Minibinder variants against a putative Se/S carrier protein-like domain

The target was the putative Se/S carrier protein-like domain-containing protein from Ruminococcus.

Target sequence: MTTTIAMPSLTHAMKGQKVLQAAGYHTQVHKTKQGNAQGCGYSLQVQAGAASVLRLLEQSAVPFLSYTEE

Starting minibinder: SLNKYYKVYIMAVLKIKDKKGNVLDEIEEAFSVDVPKSKTLDFIKSILAFAKKNDIEVDFAIEGSPPLKFQSEVYAAVEKEGWKLSEVNVEFMN

All structures and binding effects described here were computed, not measured.

Ile10Met + Phe31Leu left predicted affinity about the same and was not kept. Both binder positions only grazed target Met14, before and after, so these hydrophobic swaps probably changed little that the target could feel.

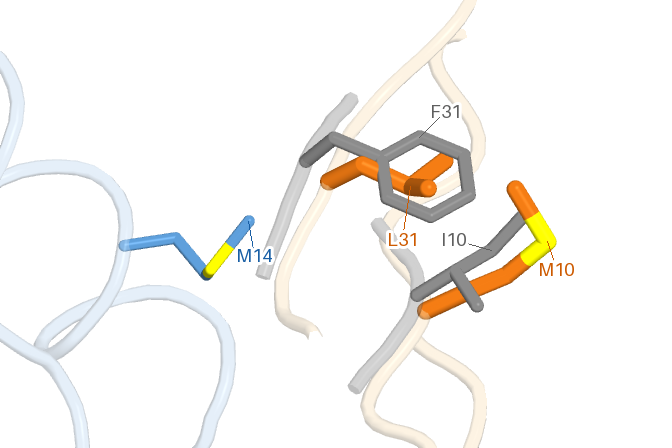
Ile10Met + Phe31Leu near target Met14, with old side chains in gray, new ones in orange and target residues in blue. Each close-up shows one of several predicted models, with close polar atoms joined by dashes; the text goes by what most predictions agree on, which may be fewer bonds.

Phe31Val + Asp59Pro ranked far lower, and the binder could no longer be placed reliably. Binder Asp59 had formed a salt bridge with target Lys31 and a hydrogen bond with target Tyr42. Proline can make neither with its side chain and tends to disrupt strands, making it a likelier cause than the peripheral valine.

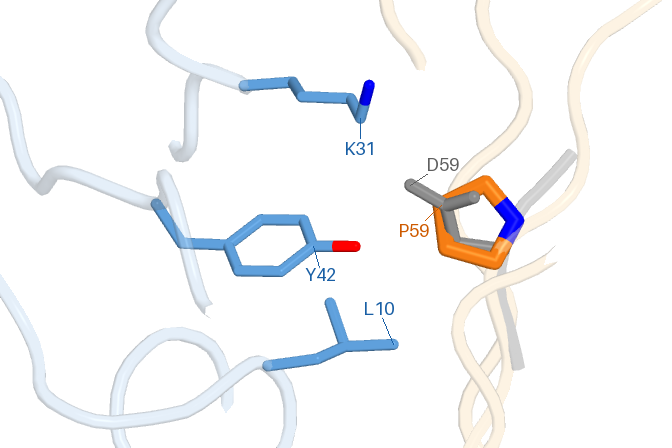
Asp59Pro with target Leu10, Lys31 and Tyr42.

Val13Trp + Glu91Leu was predicted to bind far more weakly, with no dependable binding mode. Binder Glu91 had rested against target Ser9 and Leu10 and hydrogen-bonded to the Leu10 backbone, which a leucine side chain cannot do. Tryptophan may also have been too bulky where binder Val13 had just reached target Lys31.

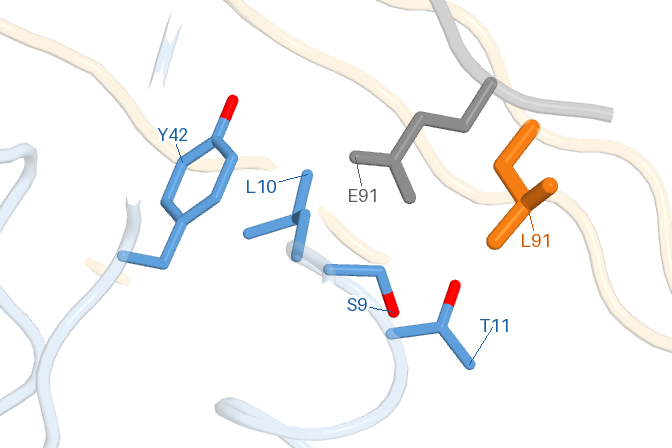
Glu91Leu with target Ser9, Leu10, Thr11 and Tyr42.

With Asp59Phe + Glu63Asp, predicted affinity was much lower and the complex uncertain. Phenylalanine removed the carboxylate that served target Lys31 and Tyr42. Aspartate kept the charge at binder position 63 but may have been too short for the salt bridge to target Lys15.

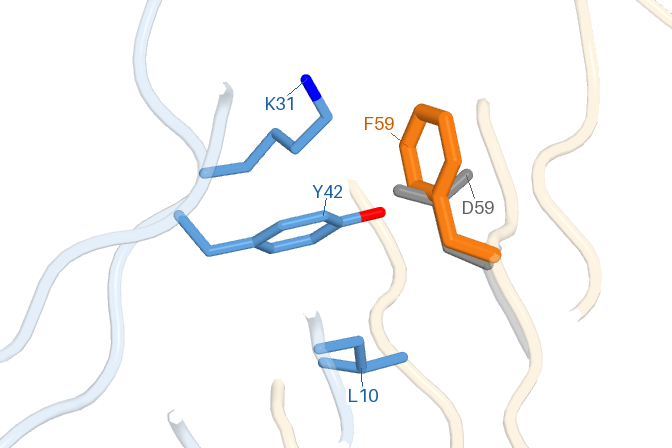
Asp59Phe with target Leu10, Lys31 and Tyr42.

Asn89Asp + Glu91Phe also ranked far lower and gave no trustworthy complex. Binder Asn89 had hydrogen-bonded to target Tyr42, which aspartate could in principle still do. The more suspect mutation was therefore the phenylalanine, which put a large nonpolar ring where Glu91 had bonded to the target backbone.

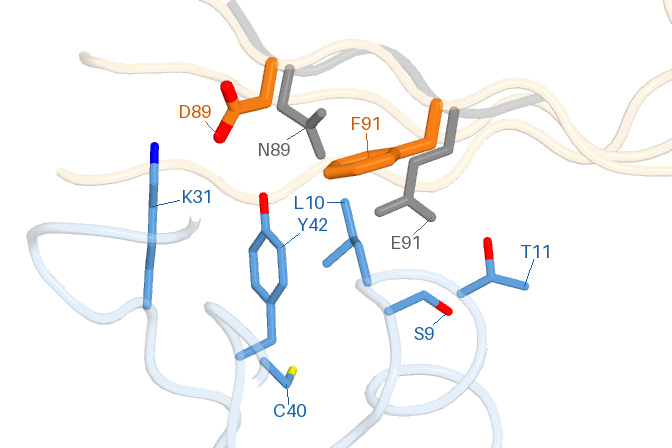
Asn89Asp + Glu91Phe with target Ser9, Leu10, Thr11, Lys31 and Tyr42.

Tyr9Asn + Phe31Lys was predicted to bind more tightly and became the current lead. On the binder's first strand, Tyr9 had lain against target Thr11 and Met14, whereas the smaller asparagine met Leu10 and Met14. Binder Glu63 now reached target Thr11, and binder Val13 settled against target Lys31. Removing the ring may have let the target helix sit closer. The new lysine only skimmed target Met14, but its share of the gain was not isolated.

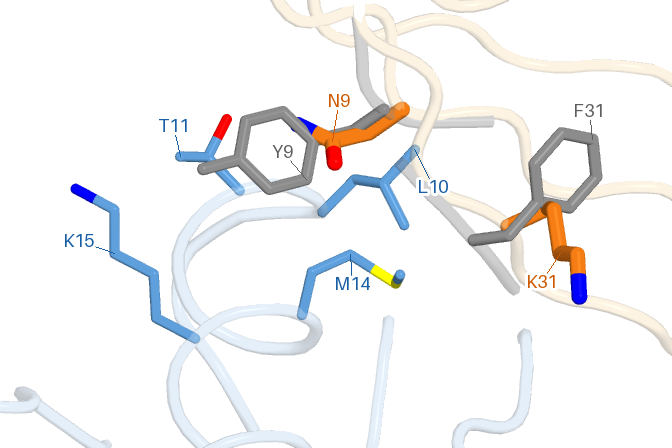
Tyr9Asn + Phe31Lys with target Leu10, Thr11, Met14 and Lys15.

Met11Arg + Glu91Asp ranked far below the current lead, with no reliable placement. Binder Met11 had nestled among target Leu10, Val29, His30, Lys31 and Tyr42, where arginine would probably have to bury a positive charge beside a lysine. In the current lead, Glu91 also hydrogen-bonded to the backbone and side chain of target Thr11, and the shorter aspartate may have fallen short of these partners.

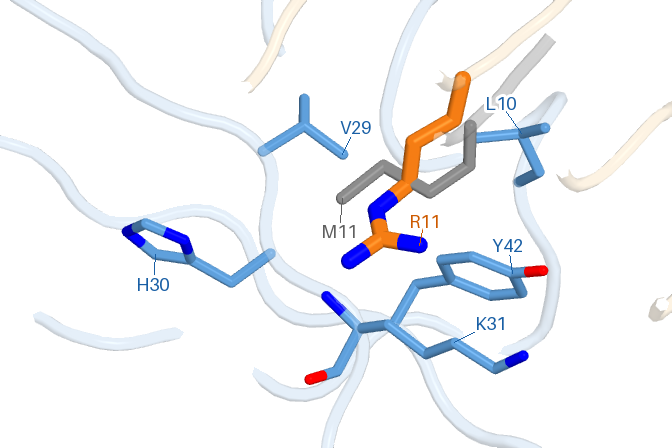
Met11Arg with target Leu10, Val29, His30, Lys31 and Tyr42.

For Met11Gln + Ala30Tyr, predicted affinity was far lower and the binding mode unresolved. Glutamine is close to methionine in size, but its amide probably suited the site around target Leu10 and Val29 poorly. Binder Ala30, on the second strand, had fitted against target Met14 and Val29, where a tyrosine may have lacked room.

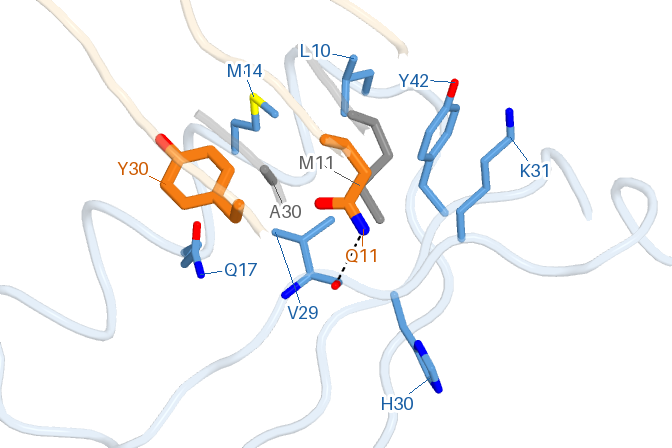
Met11Gln + Ala30Tyr with target Leu10, Met14, Val29, His30, Lys31 and Tyr42.

Glu29Ile + Ala61Gly ranked higher and took over as the current lead. Binder position 29 had no lasting target contact with either residue. Binder Ala61 had pressed against target Leu10, while glycine only brushed Leu10 and Thr11, and binder Glu28 lost a hydrogen bond to the target Lys31 backbone. These contacts did not explain the gain. Isoleucine may have steadied its strand, or glycine may have eased a tight fit.

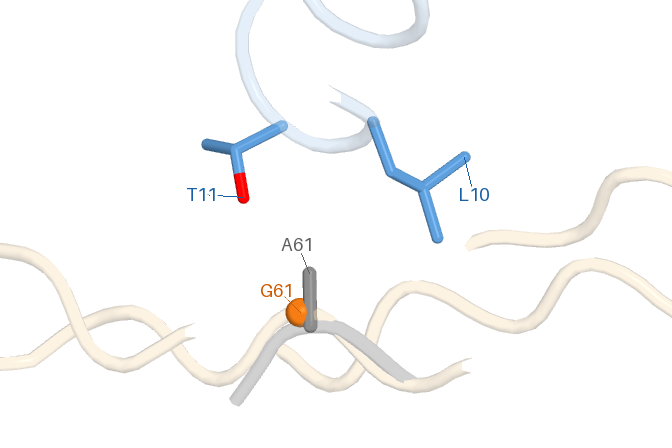
Ala61Gly with target Leu10 and Thr11.

Ala30Met + Asp42Ser was predicted to bind more weakly. Methionine touched the same target residues as alanine, Met14 and Val29, and binder position 42 stayed off the interface. Binder Asn9 traded its contact with target Leu10 for a hydrogen bond to Thr11, binder Glu91 lost its bond to the Thr11 side chain, and binder Glu28 regained its backbone bond. The larger residue may have nudged the partners out of their preferred fit, though the serine could also have contributed.

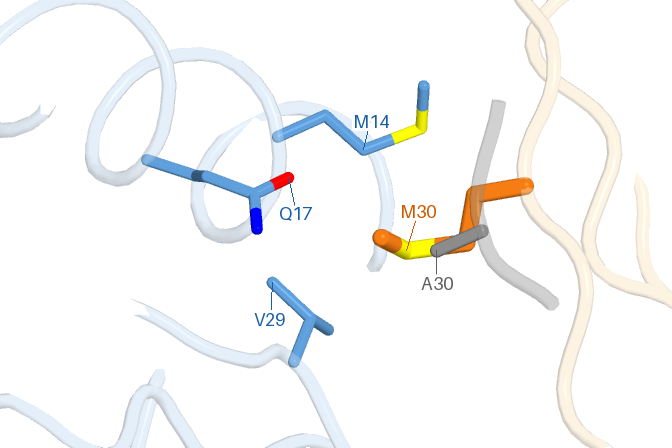
Ala30Met with target Met14, Gln17 and Val29.

Asn9His + Asp59Glu ranked much lower. Binder Glu59 kept the salt bridge to target Lys31 and the hydrogen bond to target Tyr42, and His9 added a contact with target Thr11. However, binder Met11 lost touch with target Val29 and His30, and binder Glu63 left target Thr11. One or both larger side chains may have propped the interface open, so retaining the polar bonds was not enough.

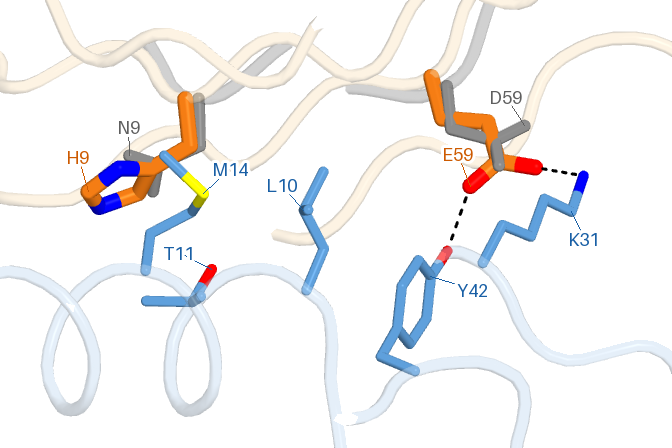
Asn9His + Asp59Glu with target Leu10, Thr11, Met14, Lys31 and Tyr42.

Predicted affinity was higher for Asp25Gly + Glu28Gln, which became the current lead. Binder Glu28 had leaned on and hydrogen-bonded to target His30. Glutamine instead lay along target Lys31 and bonded to its backbone, perhaps because an amide can donate as well as accept hydrogen bonds. Binder position 25 made no persistent target contact, but an indirect effect could not be excluded.

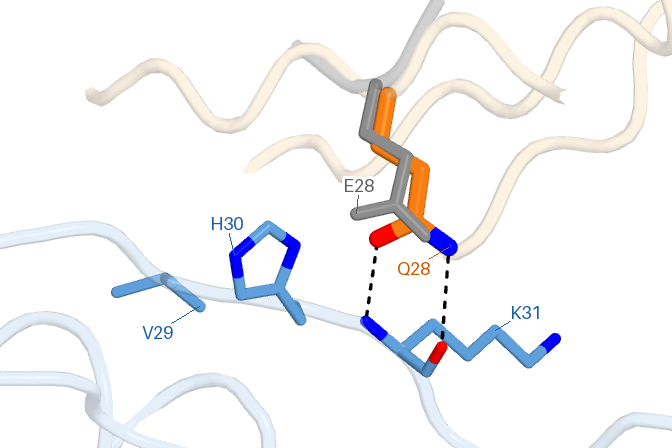
Glu28Gln with target Val29, His30 and Lys31.

Lys15Asn + Gln28Lys was predicted to bind much more weakly. Binder Lys28 still bonded to the backbone of target Lys31 but no longer rested against that residue. Target Lys31 also lost its contact with binder Val13 and a salt bridge to binder Glu57, which suggested that the added positive charge had pushed it away. Binder position 15 had no regular target partner either way.

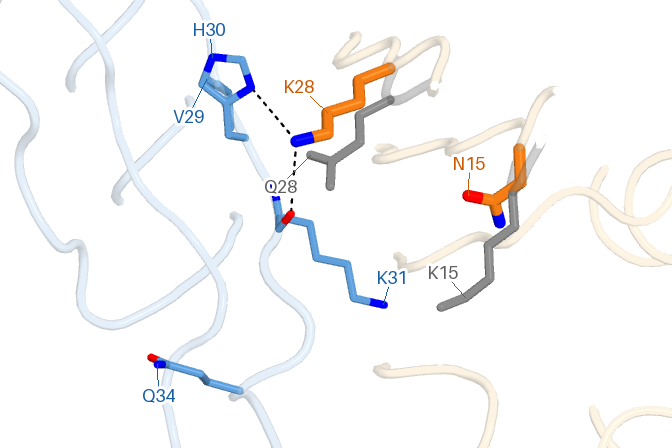
Lys15Asn + Gln28Lys with target Val29, His30, Lys31 and Gln34.

Ser72Lys + Ala76Lys ranked level with the current lead and was not carried forward. Both positions lay on the binder's second helix, away from the target, and the lysines found no partner there.

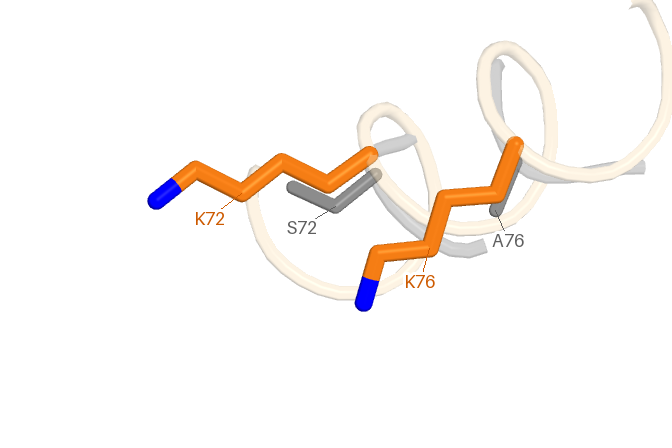
Ser72Lys + Ala76Lys, with no target residue near enough to be drawn.

Asp42Ser + Ala76Lys ranked far lower, and the binder's placement became uncertain. Neither binder position had been in sustained contact with the target, so the contacts offered no explanation. Ala76Lys had been tolerated alongside Ser72Lys, and both variants carrying Asp42Ser ranked lower, hinting that Asp42 supported the binder's own fold from its first helix.

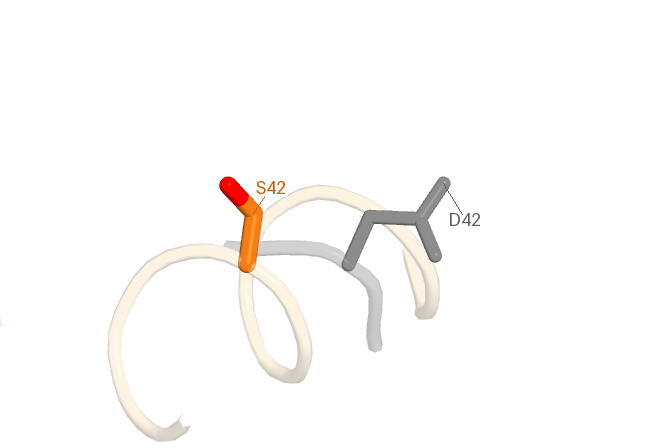
Asp42Ser, with the variant laid onto the current lead's pose and no target residue near enough to be drawn.

Met11Tyr + Glu91Ile had far lower predicted affinity and no credible binding mode. A rigid tyrosine may not have fitted where flexible Met11 lay between target Leu10 and the strand carrying Val29, and isoleucine could not replace the hydrogen bonds from Glu91 to target Leu10 and Thr11.

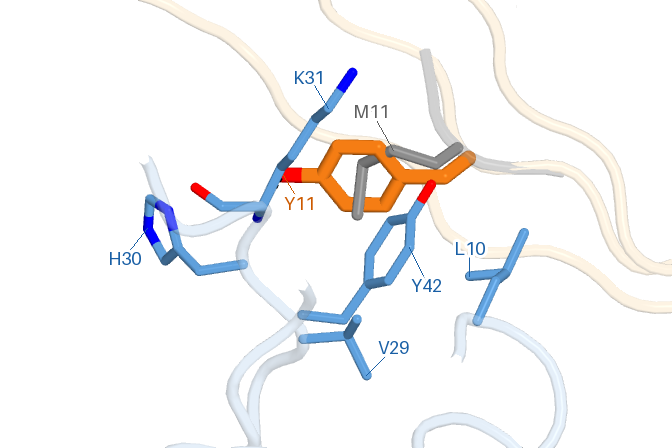
Met11Tyr with target Leu10, Val29, His30, Lys31 and Tyr42.

Gly61Ala + Met93Glu was predicted to bind far more weakly, again without a reliable complex. Binder Met93 had covered target Thr11 and His12, and glutamate put a charge in place of that nonpolar contact. Alanine at position 61 had been compatible with binding in earlier models, so the glutamate was the likelier cause of so large a drop.

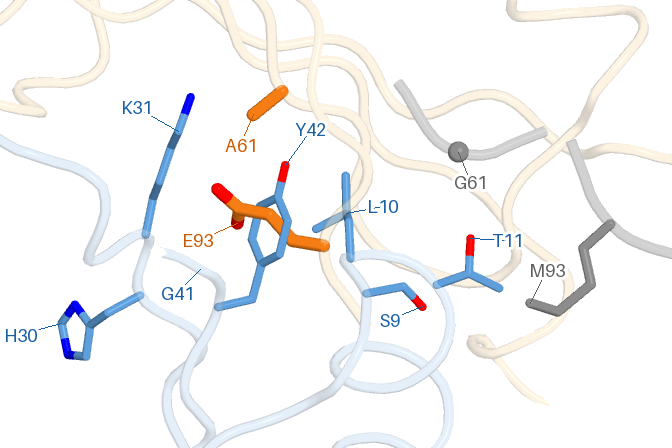
Gly61Ala + Met93Glu, laid onto the current lead's pose, with target Ser9, Leu10, Thr11 and neighbouring residues.

Lys31Arg + Phe60Tyr made no appreciable difference to predicted affinity and was not kept. Before and after these conservative swaps, binder position 31 only grazed target Met14, and position 60 only grazed target Leu10.

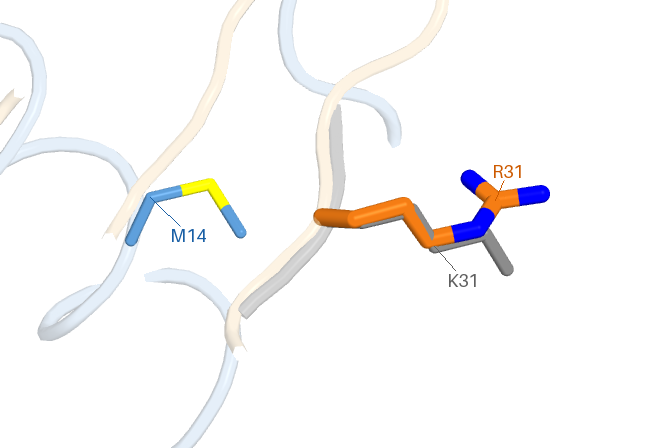
Lys31Arg with target Met14.

The best design overall carried Tyr9Asn + Asp25Gly + Glu28Gln + Glu29Ile + Phe31Lys + Ala61Gly. It ranked far higher than the starting minibinder, and its interface was predicted with confidence.

Final sequence: SLNKYYKVNIMAVLKIKDKKGNVLGEIQIAKSVDVPKSKTLDFIKSILAFAKKNDIEVDFGIEGSPPLKFQSEVYAAVEKEGWKLSEVNVEFMN

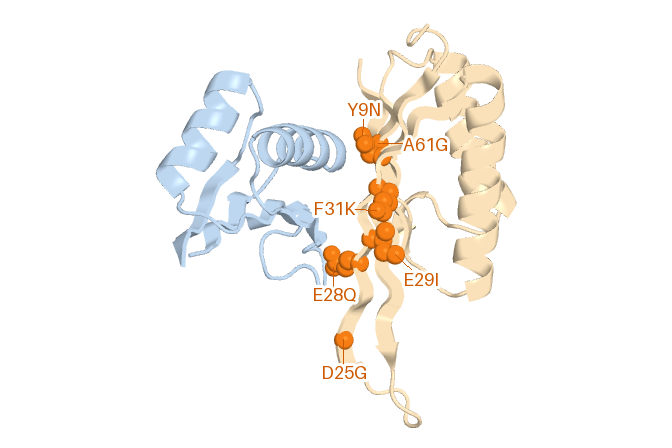
The final complex, with the target in pale blue, the binder in pale orange and side chains that differ from the start as orange spheres.

Because mutations always came in pairs, the preference at any one position remained an inference. The predictions favored a binder sheet with a flexible, nonpolar Met11 among target Leu10, Val29, His30, Lys31 and Tyr42, and Met93 over target Thr11 and His12. Around these, they favored acids of the right length: Asp59 for target Lys31 and Tyr42, Glu91 for target Leu10 and Thr11, and Glu63 for target Lys15. Binder Glu57, Val13 and a neutral Gln28 completed the surroundings of target Lys31, while binder Asn89 bonded to target Tyr42. Small residues were preferred facing the target helix, namely Asn9, Ala30 and Gly61, whereas binder position 31 accepted varied side chains.

The predictions argued against polar or aromatic replacements for Met11, a charge at position 93, any tested substitute for Asp59 or Glu91, added bulk at positions 9 and 30, and positive charge next to target Lys31. They also favored leaving binder Asp42 in place, even though it lay away from the target.